Designing a minibinder against glycine cleavage system H protein

A tyrosine stood out from the strands of the binding site, offering both an aromatic ring to pack against and a hydroxyl for hydrogen bonding. It belonged to the target, the glycine cleavage system H protein from Mycoplasmatota. Every structure and binding effect described here was computed, and none was measured.

Target sequence: MKKIDNFLIIEKNGDIYTIYPSAELQDDIGTTGFLQYQKDKKHLKKGDLVLTIEASKAVLYVRTPISGTIIEINENAIKKPDLINSHLDNENWIVKLKDVNFEEFDILEDY

Starting binder, 65 residues: YTEEEKALLKTLNDEEKAMFSLLRHAYEAKNPERMRSLIAIAKRDGFSMALQKYMEESLAEVEAQ

Computed backbone of the complex, before any changes:
Amino acid sequence: MKKIDNFLIIEKNGDIYTIYPSAELQDDIGTTGFLQYQKDKKHLKKGDLVLTIEASKAVLYVRTPISGTIIEINENAIKKPDLINSHLDNENWIVKLKDVNFEEFDILEDY
Amino acid sequence: YTEEEKALLKTLNDEEKAMFSLLRHAYEAKNPERMRSLIAIAKRDGFSMALQKYMEESLAEVEAQ
């Protein structure tokens, strides 16, 4: 099940929620040169800053549309930031969450 | 961070703090092209004048080295 909010795609797969950049977001920011994850925050509230993307056209502040606990960040993209521009879901993903507030997810627009 | 940098950080919102960290990374990498790009974005996006001044001074230090 996929949702969209503020150019982000949120996919629910069982109890795991994954946030992806949309193709529109990838086009708008240009080529990603550097990623900066927020390192002091494991438990996110809706609207919290997760990741700052330094790209050729813009700096993008990625905020979570849903509350949850971070279980994984994309370490490969930290090493190779242009993975954020990939069209492959297993390369461009941003964060994986558990213990998500389902009501916050459910009200998001269907993708 | 210097005492001046710590005082500046206390005045910044979370997006401005993220920009500060990006500039610090570019400064530590001695990458003036990244710093100029970040400064241009900070100006376009209307970030605090204190942050912009800090970024400009940091660039001047790199260019003097």

In the starting model, the binder's second helix lay across the target's F34, Q36, T52, V59, Y61 and R63. Its third helix met the target's E54, A58 and V59, and the following loop reached the tyrosine, Y61. In each round a script made replacements in the parent sequence, meaning the best binder design up to that point.

Round 1 changed E to W at position 15 and R to Q at position 44. E15 had rested on the target's Y61 and formed a salt bridge with its R63, while R44 grazed its K57 and A58. In the predictions, the pair appeared to compromise binding severely. No reliable binding pose emerged, perhaps because tryptophan could not supply the charge that paired with R63.

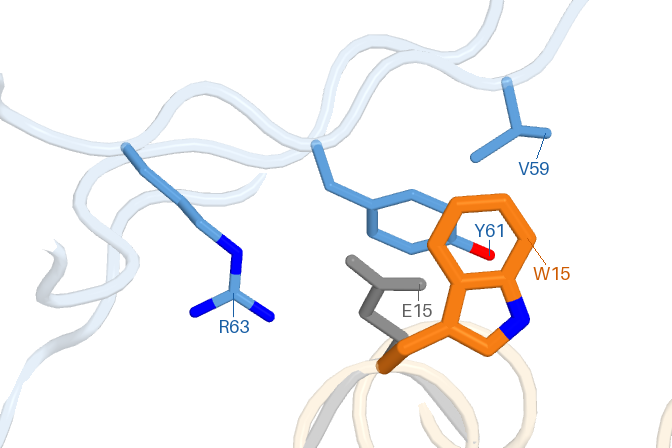
E to W at position 15, overlaid on the parent's pose, with the old side chain gray, the new one orange and target V59, Y61 and R63 blue. Each close-up shows one of several predicted models, with close polar atoms joined by dashes; only those that persist from model to model count as bonds in the text.

Round 2 changed H to M at position 25, which had touched the target's F34, and L to E at position 38, which had touched its E54. The variant was dropped, with far worse predicted binding. It could not be placed with confidence. A new carboxylate beside E54 may have been repelled, although the effect of the methionine was not separated out.

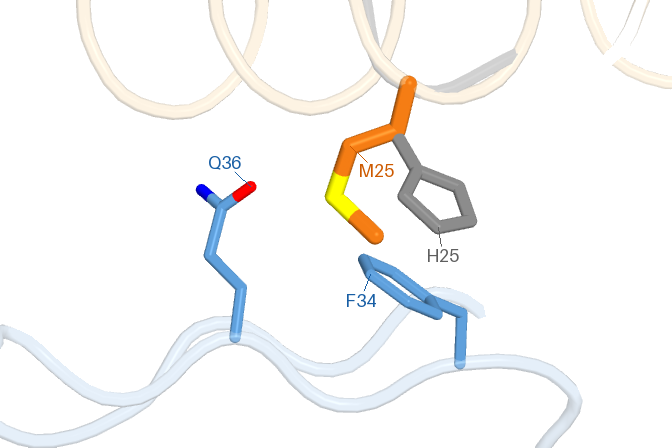
H to M at position 25, overlaid on the parent's pose, with target F34 and Q36.

Round 3 combined A to R at position 18 with H to I at position 25. A18 had nestled against the target's T52 and Y61 and made a backbone hydrogen bond to its Q36, while H25 lay on its F34. Predicted recognition of the target was much poorer, and the pose was uncertain. A space suited to a methyl group probably had little room for arginine.

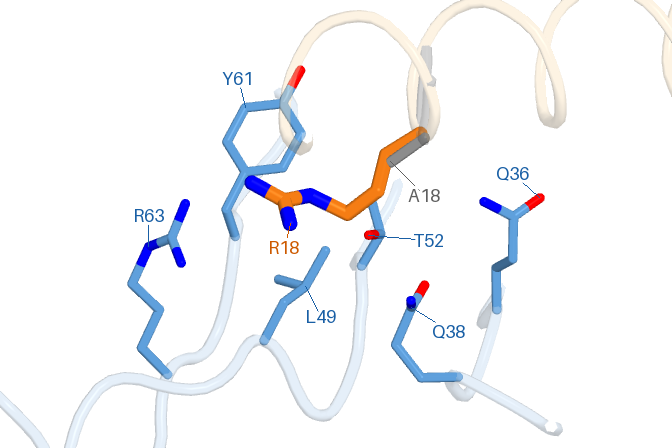
A to R at position 18, overlaid on the parent's pose, with target Q36, Q38, L49, T52, Y61 and R63.

Round 4 paired A to R at position 18 with L to Y at position 22. One helical turn from A18, L22 had sat centrally among the target's F34, Q36, T52, E54 and V59. The variant was predicted to be strongly affinity-lowering and gave no dependable complex. Two larger side chains on this face may have held the helix away from the strands.

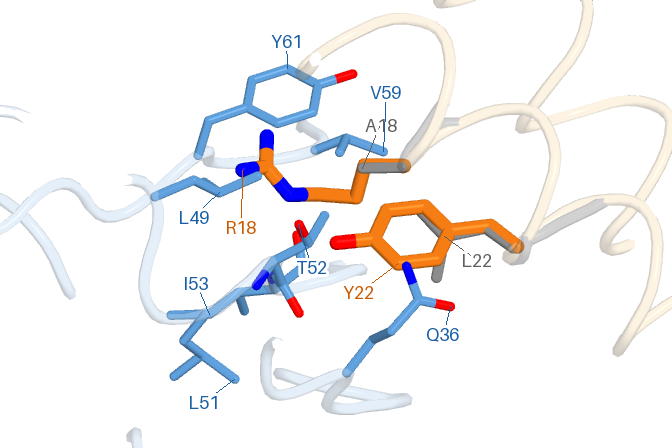
L to Y at position 22 and A to R at position 18, overlaid on the parent's pose, with target Q36, L49, L51, T52, I53, V59 and Y61.

Round 5 changed E to F at position 15 and F to L at loop position 47. Both old residues had contacted the target's Y61, and E15 had also paired with its R63. Introducing them brought a steep decline in predicted binding, with no settled pose. As in round 1, losing the acid opposite R63 was a plausible cause.

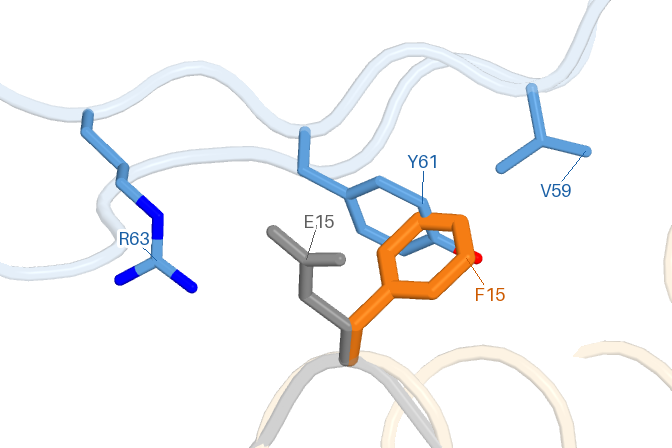
E to F at position 15, overlaid on the parent's pose, with target V59, Y61 and R63.

Round 6 changed M to L at position 19, which had brushed the target's V59 and Y61, and H to L at position 25, the partner of its F34. Predicted affinity fell sharply relative to the parent sequence. The model was too uncertain to show new contacts, but the flat histidine ring may have suited F34 better than an aliphatic chain did.

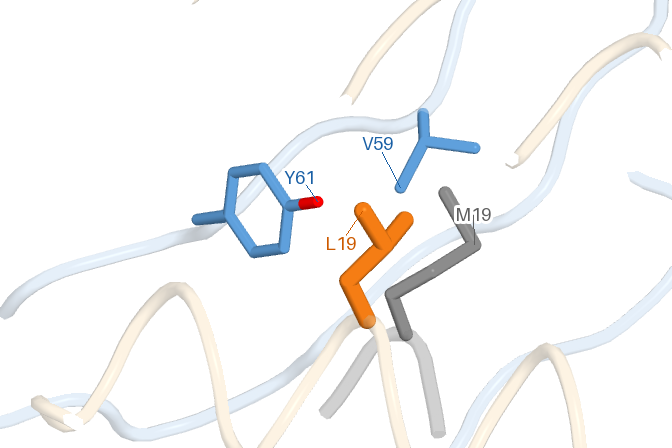
M to L at position 19, with target V59 and Y61.

Round 7 changed A to E at position 7, a first-helix site with no lasting target contact, and L to F at position 22, the central contact with the strands. As modelled, the pair appeared to weaken binding greatly. No convincing pose was found. The rigid ring may have fitted less easily than leucine, though an indirect effect from position 7 remained possible.

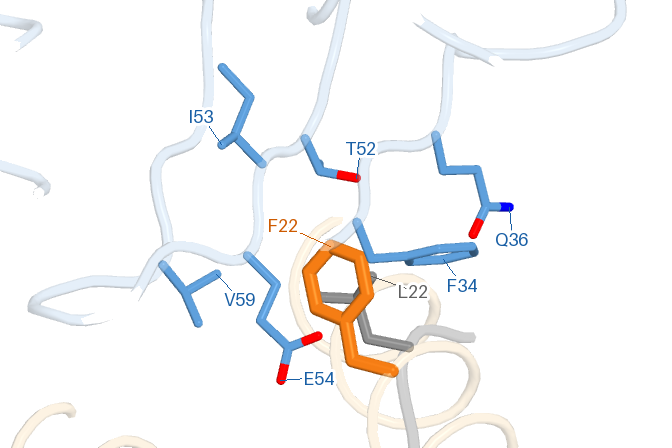
L to F at position 22, with target F34, Q36, T52, I53, E54 and V59.

Round 8 changed D to M at position 14, E to D at position 15 and I to R at position 41. Both acids had paired with the target's R63, and I41 had covered its A58 and V59. This variant was discarded, as it was expected to bind far worse. Its placement was unresolved. Putting a charge on that nonpolar patch was one possible cause among the three replacements.

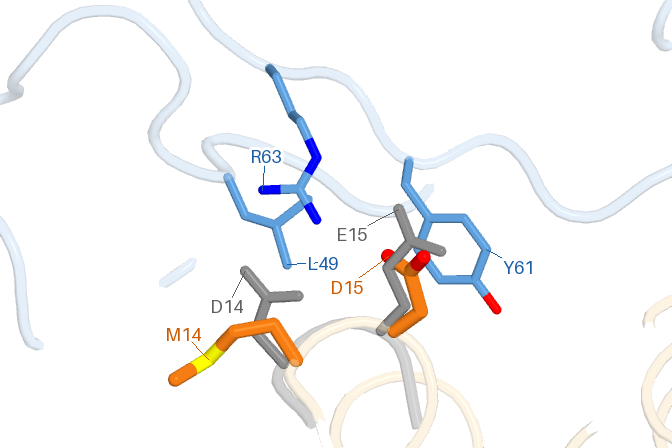
D to M at position 14 and E to D at position 15, overlaid on the parent's pose, with target L49, Y61 and R63.

Round 9 changed R to K at position 34, I to V at position 41 and F to A at position 47. R34 had formed a salt bridge with the target's E54, I41 had met its A58 and V59, and F47 its Y61. Computed recognition was far poorer, with no trustworthy pose. All three side chains became smaller, which may have removed too much contact at once.

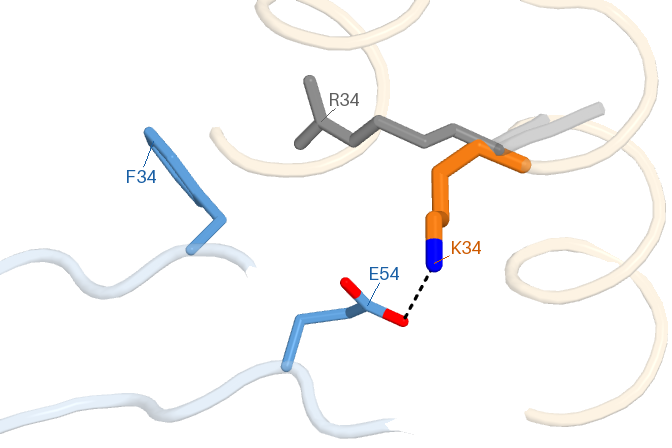
R to K at position 34, with target F34 and E54.

Round 10 changed E to D at position 15, which had engaged the target's Y61 and R63, and I to F at position 41, which had covered its A58 and V59. The variant was predicted to be affinity-enhancing and became the parent sequence. D15 kept both contacts, and F41 extended the packing to the target's K57. Meanwhile, binder D14 lost its salt bridge to R63, and binder L22 no longer touched the target's E54. Wider coverage by the ring may have outweighed those losses, but neither replacement was tested alone.

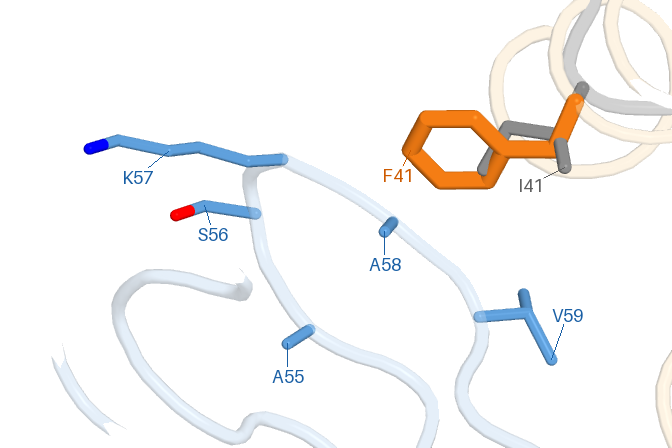
I to F at position 41, with target A55, S56, K57, A58 and V59.

Round 11 changed H to Y at position 25, L to Q at position 38 and R to E at position 44. H25 had touched the target's F34 and L38 its E54, while R44 in the new parent hydrogen-bonded to the backbone of its K57. Together they produced a large decline in predicted binding. Y25 stayed on F34, joined by binder R34, and Q38 added a hydrogen bond to E54, but E44 made no consistent contact. The charge reversal or the loss of nonpolar leucine may have been costly, though the contacts did not explain so large a fall.

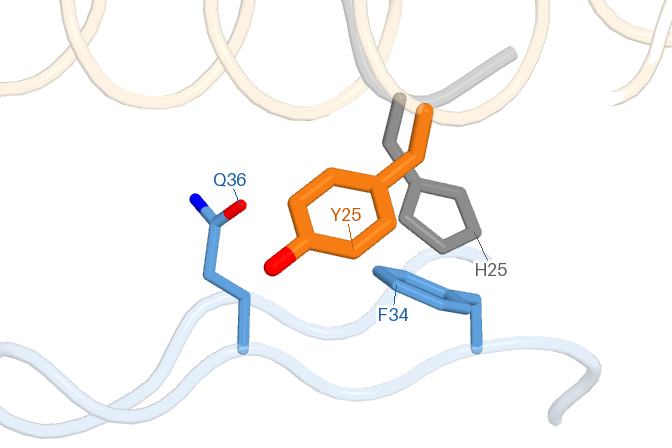
H to Y at position 25, with target F34 and Q36.

Round 12 changed A to R at position 18, which had met the target's Q36, T52 and Y61, and L to F at position 38, which had leaned on its E54. Modelled affinity fell far below that of the parent sequence. Like both earlier R18 variants, this one lacked a credible pose, which strengthened the case for crowding at that position.

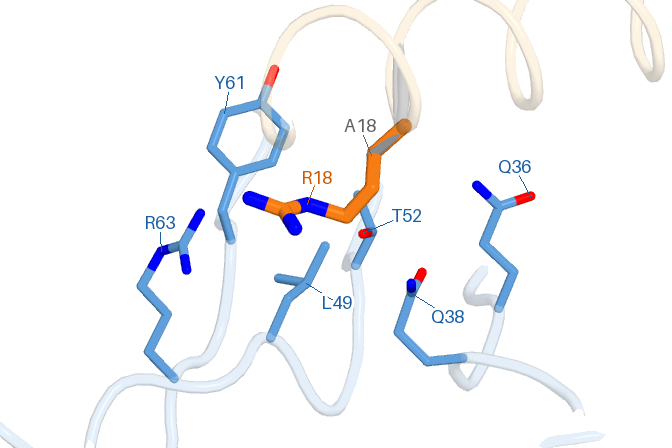
A to R at position 18, overlaid on the parent's pose, with target Q36, Q38, L49, T52, Y61 and R63.

Round 13 changed A to G at position 29, R to K at position 44 and F to H at position 47. A29 had made no regular target contact, R44 had bonded to the target's K57 backbone, and F47 had rested on its Y61. In the predictions, the set appeared to boost binding, and it became the parent sequence. G29 stayed out of the interface, K44 only skimmed K57, and H47 formed a hydrogen bond with Y61. Histidine may have suited the tyrosine by offering a polar ring, although its share of the gain was not isolated. The backbone bond to K57 seemed dispensable.

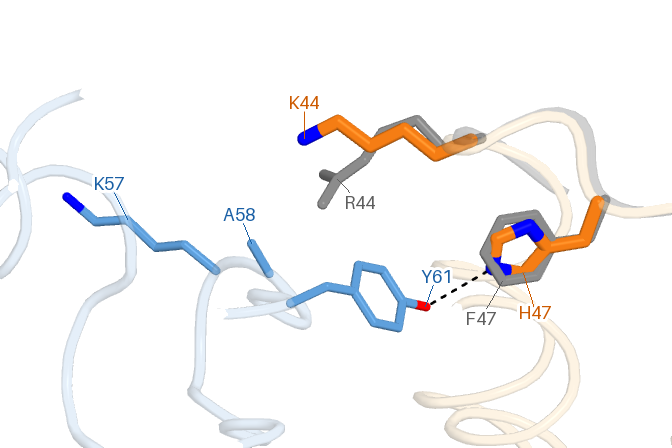
F to H at position 47 and R to K at position 44, with target K57, A58 and Y61.

Round 14 changed D to L at position 15, the partner of the target's Y61 and R63, and L to I at position 38, beside its E54. The variant was set aside, with much weaker predicted binding and no well-defined pose. Every variant lacking an acid at position 15 had fared similarly, suggesting that this salt bridge mattered.

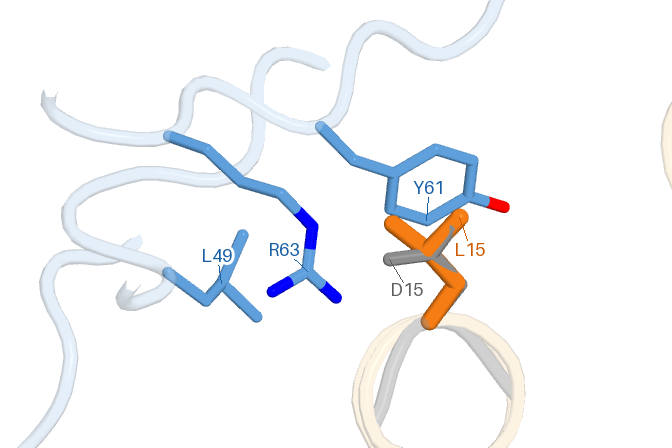
D to L at position 15, overlaid on the parent's pose, with target L49, Y61 and R63.

Round 15 changed A to Y at position 18, close against the target's T52 and Y61, and F to L at position 41, which had spanned its K57, A58 and V59. Predicted recognition was much poorer, and the binder's position was left in doubt. Tyrosine probably crowded the alanine's niche, while leucine may have covered less of the target's loop.

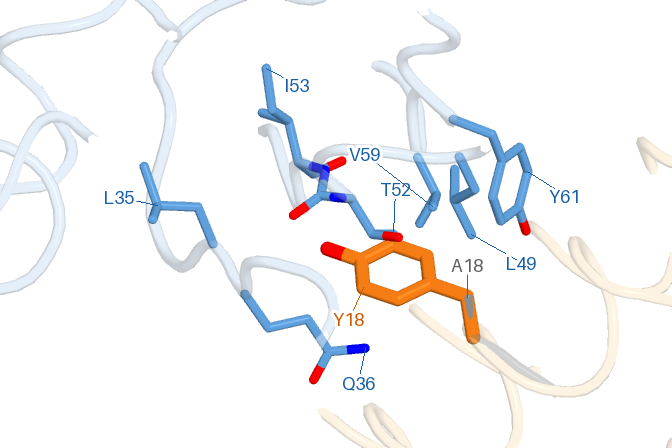
A to Y at position 18, overlaid on the parent's pose, with target L35, Q36, L49, T52, I53, V59 and Y61.

Round 16 changed D to E at position 15, S to Y at position 21 and L to F at position 22. D15 had engaged the target's Y61 and R63, S21 had hydrogen-bonded to its Q36, and L22 had touched its F34, Q36, T52 and V59. The variant was predicted to be affinity-lowering and was not kept. E15 held the salt bridge and binder D14 regained its own, but Y21 lay against Q36 without the hydrogen bond. F22 reached the target's L35, I53 and E54 while leaving V59, and binder A18 lost contact with Y61. The larger rings may have shifted the helix into a poorer fit despite the added contacts.

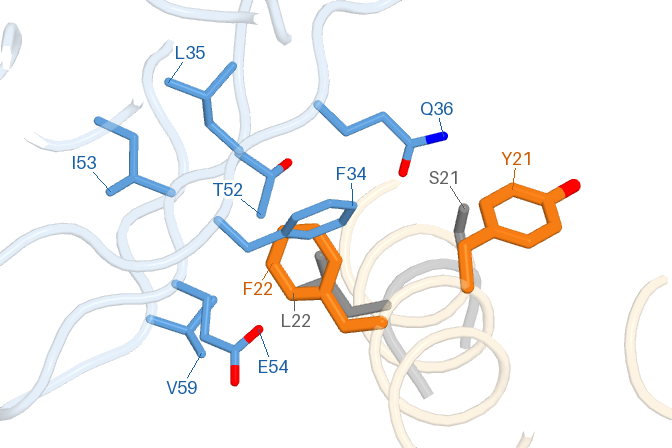
L to F at position 22 and S to Y at position 21, with target F34, L35, Q36, T52, I53, E54 and V59.

The best design came from round 13, carrying D15 and F41 from round 10 along with G29, K44 and H47. It was predicted to bind far better than the starting binder, and its interface was modelled with confidence.

Final binder: YTEEEKALLKTLNDDEKAMFSLLRHAYEGKNPERMRSLIAFAKKDGHSMALQKYMEESLAEVEAQ

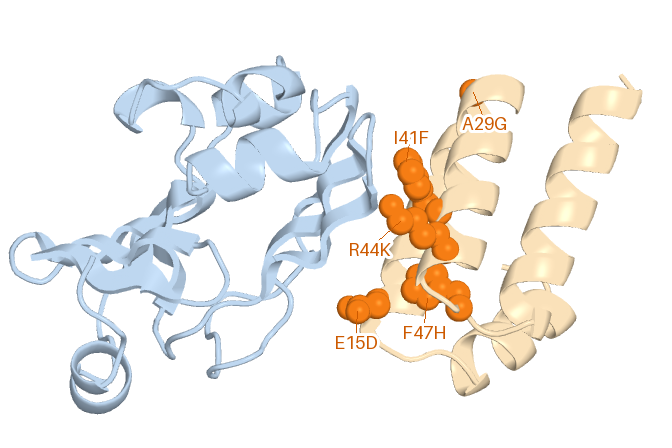
The final complex, with the target pale blue, the binder pale orange and side chains that differ from the start as orange spheres.

Because replacements always came in groups, the preferences at single positions remained inferences. On the binder's second helix, the predictions favored an acid at 15 for the target's R63, a small alanine at 18 against its T52 and Y61, serine at 21 for its Q36, leucine at the central position 22, and histidine at 25 on its F34. Further along, they favored keeping binder R34 and L38 around the target's E54, with phenylalanine at 41 over its K57, A58 and V59, and a hydrogen-bonding histidine at 47 beside its Y61. The changes to avoid were a nonpolar residue at 15, added bulk at 18 or 22, an acid facing E54, and a charged or smaller side chain at 41.